Shaping a nanobody against yeast YDL144C

This site on YDL144C, an uncharacterized protein from Saccharomyces cerevisiae, poses a problem of mixed chemistry. Its helices and loops put acidic and basic side chains right beside aromatic rings, small nonpolar residues and exposed backbone. A binder has to cover the greasy parts while leaving the polar groups either in water or with a new partner.

Target sequence: MSRILVIGAGGVGVITALSLWLKKESDVSLVVRSDYDRVLKHGYTIESCDYGRLEGWRPHHIYSSVEDAASAADNQGYNYIVVTTKNIIDGPVNSRVSNIIRPVLEKNKELHGPQLTTHILLVQNGIDIEKEIWAEFPREQYRYTVLSGIQLIGSTKIGSGHISQVGQDHLSCGAFDPQDAAAIQAANDFVRMYSNEGQNFVEFDPRVRYSRWKKLLYNAAINTSTALVGLDVPRCLEFGVNKKSTEIEVFHPAMREIIAIAASEGIIIEEEFITMFTEITRKKVFKPSMCVDCEKGQLMELEVILGNPIRIAKRNGVATPTLSILYNLLVLVQAKLKERKGLLKFDEKTATLVDE

Starting nanobody (VHH): EVQLVESGGGLVKPGGSLRLSCAASGFTFSSYAAAWFRQAPGKEREFVSAISSGGRTVYADSVKGRFTISRDNAKNSLYLQMNSLRAEDTAVYYCAAKYPKTYNHGQYDYWGQGTLVTVSS

Co-folded model of the target and the binder:
Amino acid sequence: MSRILVIGAGGVGVITALSLWLKKESDVSLVVRSDYDRVLKHGYTIESCDYGRLEGWRPHHIYSSVEDAASAADNQGYNYIVVTTKNIIDGPVNSRVSNIIRPVLEKNKELHGPQLTTHILLVQNGIDIEKEIWAEFPREQYRYTVLSGIQLIGSTKIGSGHISQVGQDHLSCGAFDPQDAAAIQAANDFVRMYSNEGQNFVEFDPRVRYSRWKKLLYNAAINTSTALVGLDVPRCLEFGVNKKSTEIEVFHPAMREIIAIAASEGIIIEEEFITMFTEITRKKVFKPSMCVDCEKGQLMELEVILGNPIRIAKRNGVATPTLSILYNLLVLVQAKLKERKGLLKFDEKTATLVDE
Amino acid sequence: EVQLVESGGGLVKPGGSLRLSCAASGFTFSSYAAAWFRQAPGKEREFVSAISSGGRTVYADSVKGRFTISRDNAKNSLYLQMNSLRAEDTAVYYCAAKYPKTYNHGQYDYWGQGTLVTVSS
């Protein structure tokens, strides 16, 4: 029975833990930060289009921190670490994925040495999200694989200990390194452990980098634009000049830039996806996740969605006039959010940042 | 031994045309994505165009409508037809190939040594 630690207890993380728990093939632990006491005492209330209504639900174990999960007296090592947190690489240092998972990797190494390979599944948006893991954990010192989870799910935390899932769970799971046999096996094993016959859709992804670059068409063009203006997708499209300027002058150019950047990395994405992603939410009155995060006062996944592709573009000589404007305006929005959270201080007497 | 060898560079007047070729050997070219990059004197290398193993094409905005990438898998060859050439197209042009299933942190696997194109009146 695989021991699985799920990190992040938002809508995605809780449904991930629930799906694994329902399969009854895994020992499921969940890190629950701000809601820990509430969930310990009362469990979760979950309203799921896939799994029905549950009240008082808990996975096999809950912890208030990753450190507590790693140091638990009965911890025998985790086979999988599933990271469902937002990846805010320009945020606080302790929120970096490498720092979040380090206590578990160190404890696994202490308990088992090279005999336990830790499978790190990143269920986060963006590209190049795996590079931090490889940079911080040299393969000669740590036994791990890095897996990609692309999850399309409409699941939201609507209150402390309350989860509402209105969109069916679709998960694509694969190895970032398609030549790593251990990672491929671990991804296929996770697909089996996550699958609840007929209740969700989960598949092995043999082309992780292609899938992430393809999803980035939507994230880099639409999530970013809606976050900047605070509008749902239908409003962005209908409010454009002649009901056309948003898609013609913003969405499509941004998506074409992403396609060119991906191609400069040897990944060819079909131009037909520009139309597909423009149309997929045209009639759905909802706000994409980055827009929602911004409205909640939460930091955005700005660097993994826009910063990383722009850096690749600069390295490969790809022009990004649309993405660069979006990025630089959203950097200001992110700074505003950081200032409101006390992570950034502006000295109004000198009109300068208070910095070290 | 894997090789990519570019040819067809030369001097051309603005508004003129050139066709570049890249001969691939030592690997199964038909399974690879292929691309053209260029590097102007004193500038960083820049992406020009790419073509998938199945013939899907991508172009940088600066060359779209003027350049056409193509491949002939039977001849293990990649081509770049360059029309309506401008002074800013002056560069060394490089052929590159990538096996789509090889993980290499986003870089092309094989590169040629380049062929010089000069657009000058």

All structures and binding outcomes here are computed, not measured. Numbering runs sequentially along each chain and does not follow an antibody scheme.

In the starting model, the nanobody's framework Phe47 rests on target Ala263, Ser264 and Val318. In CDR2, Val58 sits against target Ile259, Ala260 and Ala263, and Arg56 forms a salt bridge with target Glu272. CDR3 spans two patches, with Tyr103 and His105 around target Trp134, and Tyr108 along target Ser264 to Gly266. Each design below is built on and compared with the working design, meaning the best one so far.

1. Versus the starting design, K101R with H105W is predicted to bind far worse. Both changes are in CDR3. Lys101 only brushes target Pro178 and Gln179, and arginine makes similarly glancing contact with target Pro178, Pro206 and Arg207. Trp105 covers target Lys131 and Trp134, as histidine does. Bringing two arginines together may cost something, but these light contacts hardly explain so large a drop, and neither change is isolated. Both are discarded.

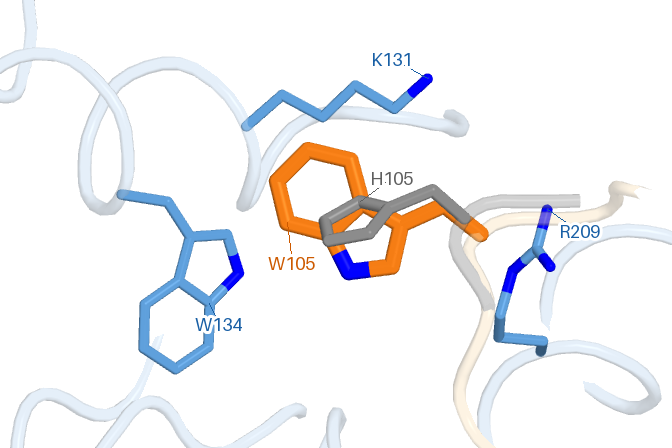
H105W beside target Lys131, Trp134 and Arg209, with the old side chain in gray, the new one in orange and target residues in blue. Dashes in these pictures mark polar contacts in a single prediction; a bond that most other predictions lack is treated as absent in the text.

2. As for N104K, the nanobody is predicted to bind much like the working design. In CDR3, Asn104 has no lasting target contact, whereas Lys104 makes a backbone hydrogen bond to target Arg209. Its neighbor His105 also picks up a hydrogen bond to target Asp128. New hydrogen bonds may do little more than replace those made with water, which would fit the flat result. The change is not kept.

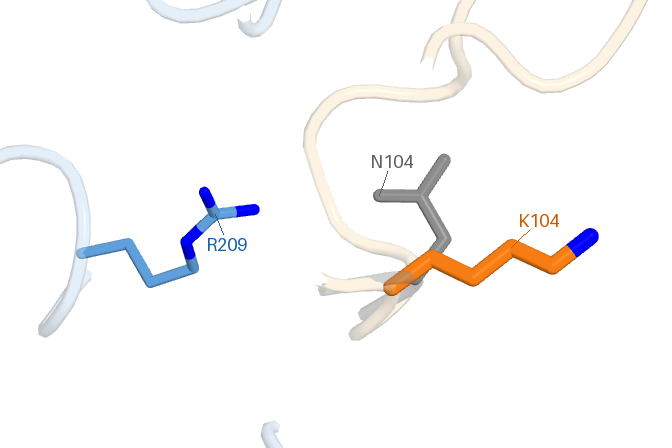
N104K shown with target Arg209.

3. With G106H, predicted binding weakens. This CDR3 glycine grazes target Arg209, Ser264 and Glu265, while the histidine finds no stable partner. Elsewhere, the binder's Arg56 switches its salt bridge from target Glu272 to Glu270. In this version of the loop, the ring probably adds bulk and limits backbone freedom without earning contacts in return. The starting design stays.

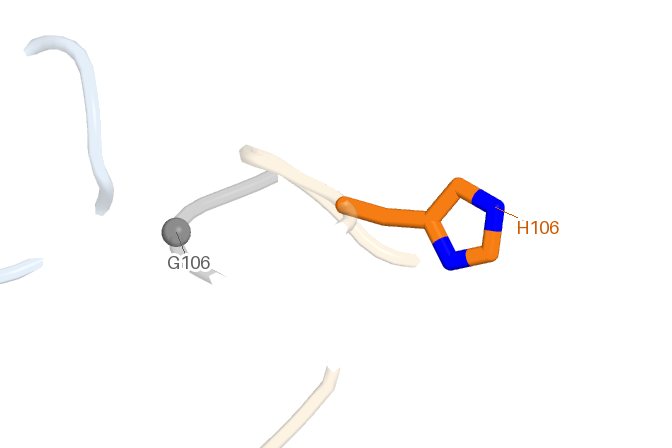
G106H with the old binder laid onto the new pose, and no target residue close enough to draw.

4. Against the target, A60V, H105Y and G106H make for an essentially unchanged binder in the prediction. Tyr105 keeps the histidine's packing on target Lys131 and Trp134, extends to Glu130, and hydrogen bonds to both Glu130 and Trp134. However, the binder's Tyr103 loses its own bond to Glu130 and its packing on target Arg209, so gains and losses may cancel. His106 merely skims target Glu265, and framework position 60 has no regular contact as either residue. None is carried forward.

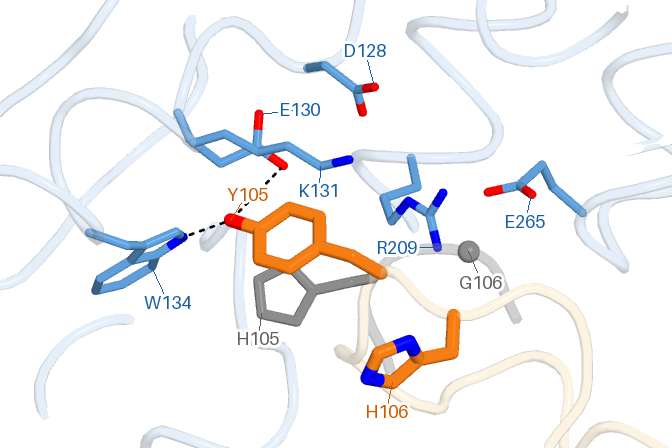
H105Y and G106H among target Asp128, Glu130, Lys131, Trp134, Arg209 and Glu265.

5. Under A33V, A60V, N104K and H105W, the interface is expected to become stronger. In CDR1, valine turns alanine's faint touch on target Gly266 and Ile268 into real packing, a natural fit for that nonpolar spot. Trp105 spreads over target Glu130 as well as Lys131 and Trp134. The binder's Lys104 and Gly106 gain backbone hydrogen bonds to target Arg209 and Glu265, respectively, while Val60 stays out of the interface. Fuller packing at 33 and 105 is a plausible cause, though the credit belongs to the set. All four enter the working design.

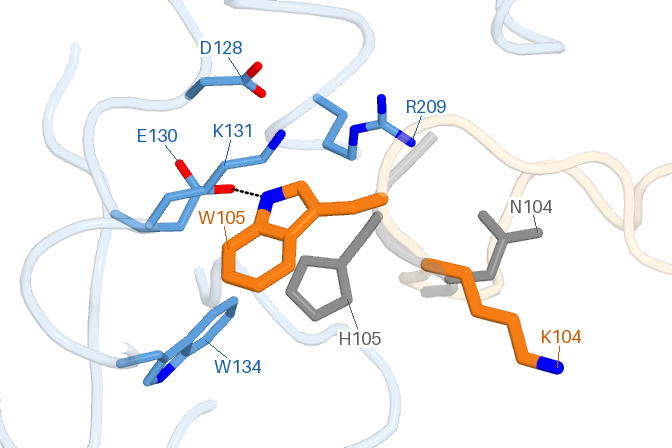
H105W and N104K with target Asp128, Glu130, Lys131, Trp134 and Arg209.

6. After Y103V and Y108S, the modelled binder holds the target far more loosely than the working design does. Tyr103 hydrogen bonds to target Glu130 and nestles among Trp134, Phe176, Asp177, Pro178 and Arg209, of which valine reaches only Trp134 and Asp177. Tyr108 lies along target Ser264 to Gly266 and bonds to the backbone of Ala263 and Gly266, all of which serine gives up. Losing broad ring surfaces with polar tips likely explains the drop, although this design cannot divide the cost between the two CDR3 positions. Both tyrosines stay.

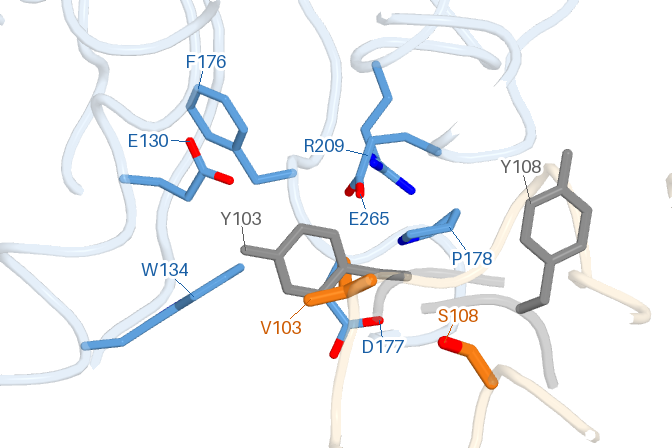
Y103V and Y108S with target Glu130, Trp134, Phe176, Asp177, Pro178, Arg209 and Glu265.

7. Versus the working design, the CDR3 combination Y99N, K104R and G106H is predicted to bind slightly better. Position 99 has no persistent target contact before or after, and Arg104 keeps lysine's backbone bond to target Arg209. His106 loses glycine's backbone bond to target Glu265 and only brushes that residue, while the binder's Thr102 gains packing on target Gln179. The contacts do not clearly explain the small gain. All three changes are carried forward.

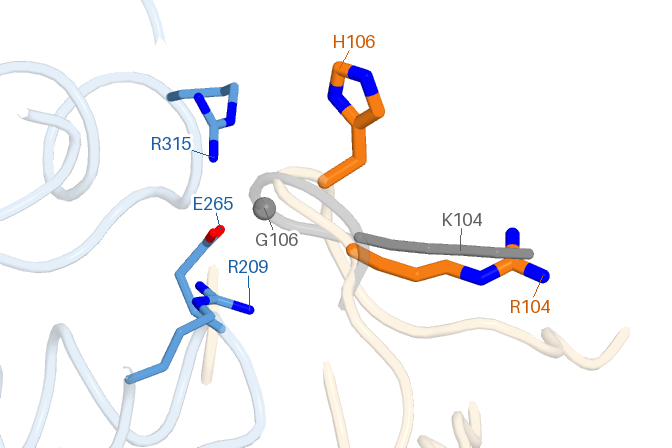
G106H and K104R near target Arg209, Glu265 and Arg315.

8. As for V33H with Q107S, computed binding is about that of the working design. His33 keeps valine's contact with target Ile268 but not Gly266, while Ser107 in CDR3 settles against target Glu265, which glutamine only grazes. The binder's Arg104 gains salt bridges to target Asp128 and Glu130, but its Tyr103, Trp105 and Tyr108 each lose some contact. It looks like an even trade, and neither change is kept.

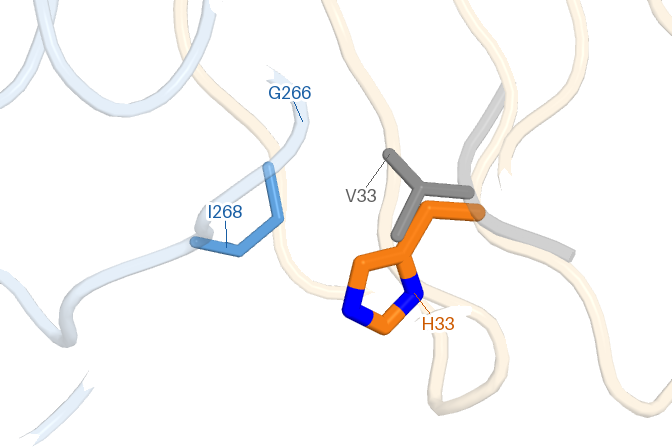
V33H beside target Gly266 and Ile268.

9. With Y108W, predicted binding improves. Tyr108 lies on target Ser264 and Gly266 and hydrogen bonds to the Ala263 backbone. Tryptophan covers Glu265 too and bonds to the Ser264 backbone instead, as suits a flat ring with an NH donor. The binder's Lys98 also gains a bond to the target's Glu265 backbone, and His106 now rests against target Ile312 and Arg315. This single change earns the credit, though the benefit may come partly from how the rest of CDR3 settles. Trp108 joins the working design.

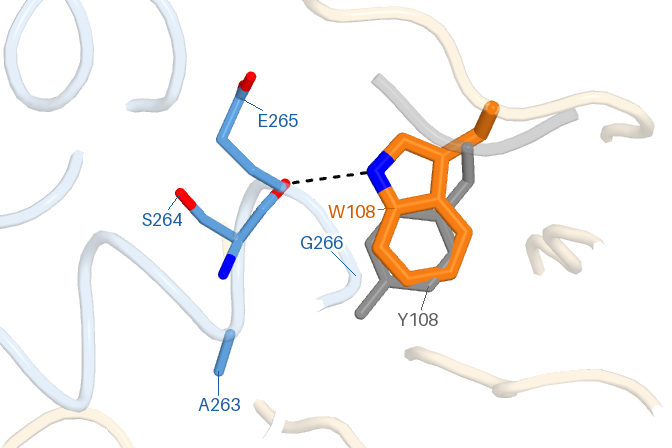
Y108W along target Ala263, Ser264, Glu265 and Gly266.

10. Against the target, S31D, K98R and W105Y make for a binder of about the same predicted strength. CDR1 position 31 has no steady partner either way. Arg98, like lysine, bonds to the target's Glu265 backbone and sits near the like charge of target Arg209. Tyr105 retains packing on target Lys131 but loses Glu130 and Trp134, while the binder's Thr102 regains target Gln179. Tryptophan's wider coverage thus seems dispensable in this combination. The working design stands.

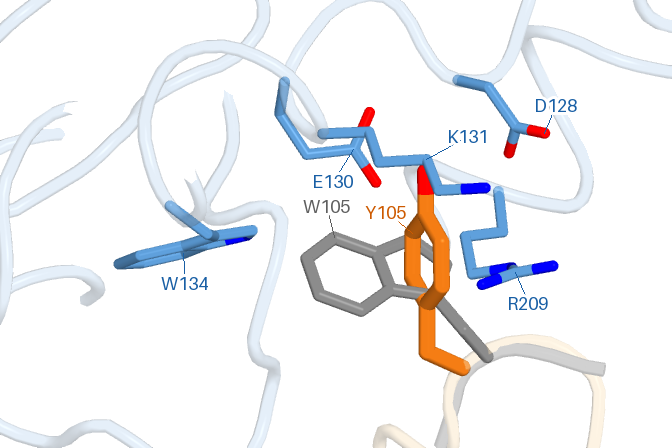
W105Y with target Asp128, Glu130, Lys131, Trp134 and Arg209.

11. Under S31D, R104K and H106Y, the interface is expected to become neither stronger nor weaker. In the working design, His106 hydrogen bonds to target Asp128, Lys131, Glu265 and Arg315. Tyrosine keeps the bonds to Asp128 and Lys131, makes a backbone bond to Glu265, and still lies against target Ile312 and Arg315. Either polar ring appears to suit this charged patch. Lys104 makes a backbone bond to target Arg209, which Arg104 now only skims, and Asp31 remains unengaged. Nothing is adopted.

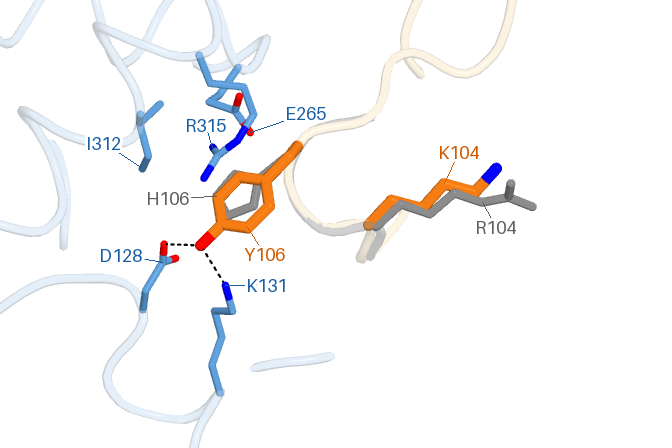
H106Y and R104K with target Asp128, Lys131, Glu265, Ile312 and Arg315.

12. After S31D alone, the binder is predicted to hold on about as tightly as the working design does. Neither serine nor aspartate makes lasting contact with the target, so the added charge presumably stays in water. Ser31 is retained.

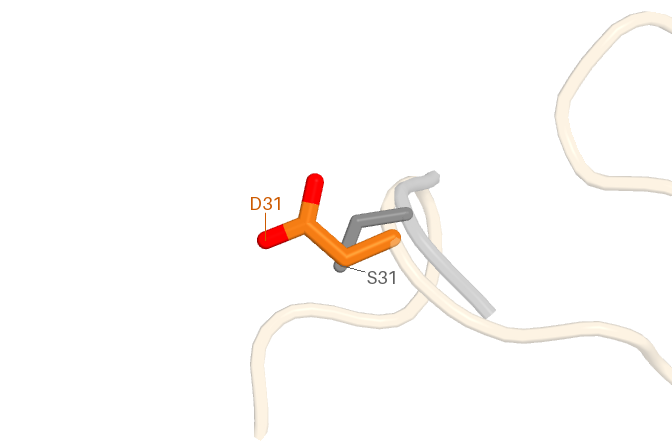
S31D, with no target residue near enough to draw.

13. Versus the working design, V58L with T102S binds worse in the prediction. Val58 fits against target Ile259, Ala263 and Ile268, while the longer leucine leaves Ile268 and reaches Ala260 and Glu271. In CDR3, Ser102 trades threonine's light touch on target Gln179 for a backbone bond to Arg209. Despite other new contacts, the binder's Val33 also loses target Ile268, and Tyr103 loses its hydrogen bond to target Trp134. Disturbed packing around Ile268 is a reasonable suspect, but neither change is tested alone. Both are dropped.

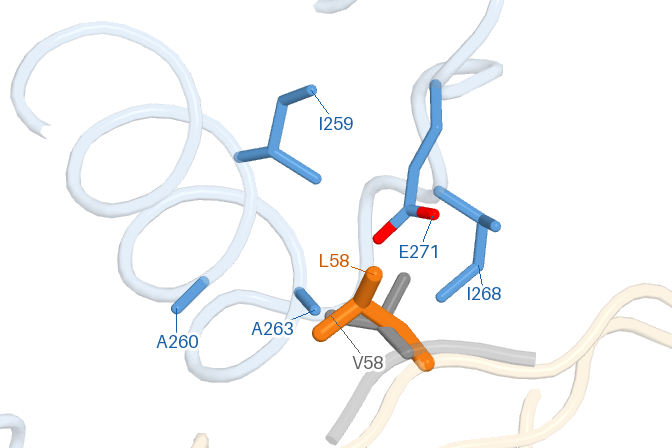
V58L among target Ile259, Ala260, Ala263, Ile268 and Glu271.

14. As for R56K with W108S, predicted binding is much like that of the working design. Lys56 stays against target Glu270 and forms its salt bridge there instead of with Glu272. Ser108 loses all of tryptophan's contacts. Meanwhile, the binder's Phe37 and Lys98 take up packing on target Ser264, Phe47 gains a backbone bond to target Gly317, and Lys98 no longer sits close to target Arg209. These shifts may offset the missing ring, which hints that Y103V accounts for much of the loss in design 6. Neither change is kept.

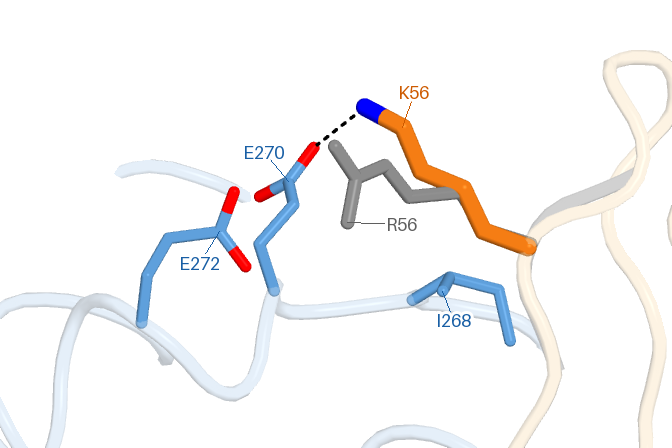
R56K near target Ile268, Glu270 and Glu272.

The best overall is design 9, which is predicted to bind far better than the start and has a confidently modelled interface. Relative to the start, it carries A33V, A60V, Y99N, N104R, H105W, G106H and Y108W.

Final sequence: EVQLVESGGGLVKPGGSLRLSCAASGFTFSSYVAAWFRQAPGKEREFVSAISSGGRTVYVDSVKGRFTISRDNAKNSLYLQMNSLRAEDTAVYYCAAKNPKTYRWHQWDYWGQGTLVTVSS

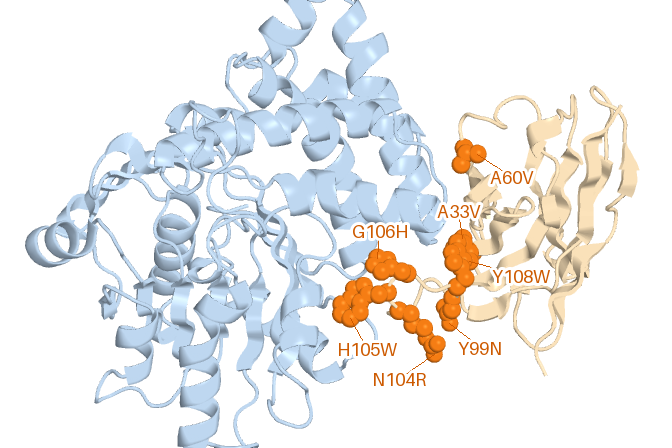
The whole final complex, with the target in pale blue, the binder in pale orange and side chains that differ from the start as orange spheres.

For this target, the predictions favor a CDR3 rich in aromatic rings that can also hydrogen bond. Tyr103 fills the patch between target Glu130, Trp134 and Pro178, with tryptophan or, in some combinations, tyrosine beside it at 105. Tryptophan beats tyrosine at 108, over target Ser264 to Gly266, although serine is tolerated there alongside R56K. Histidine or tyrosine at 106 suits the charged patch around target Asp128 and Arg315 in the final loop, yet histidine alone hurts the starting one.

Outside CDR3, the favored models keep Phe47 on target Ala263 and Val318, compact valines at 33 and 58 against target Ile268, and a positive side chain at 56 near target Glu270 and Glu272. Aspartate at binder position 31 adds nothing. The predictions argue against shrinking 103 and 108 together, against V58L with T102S, and against K101R with H105W, where arginine is the likelier problem because Trp105 appears in better designs.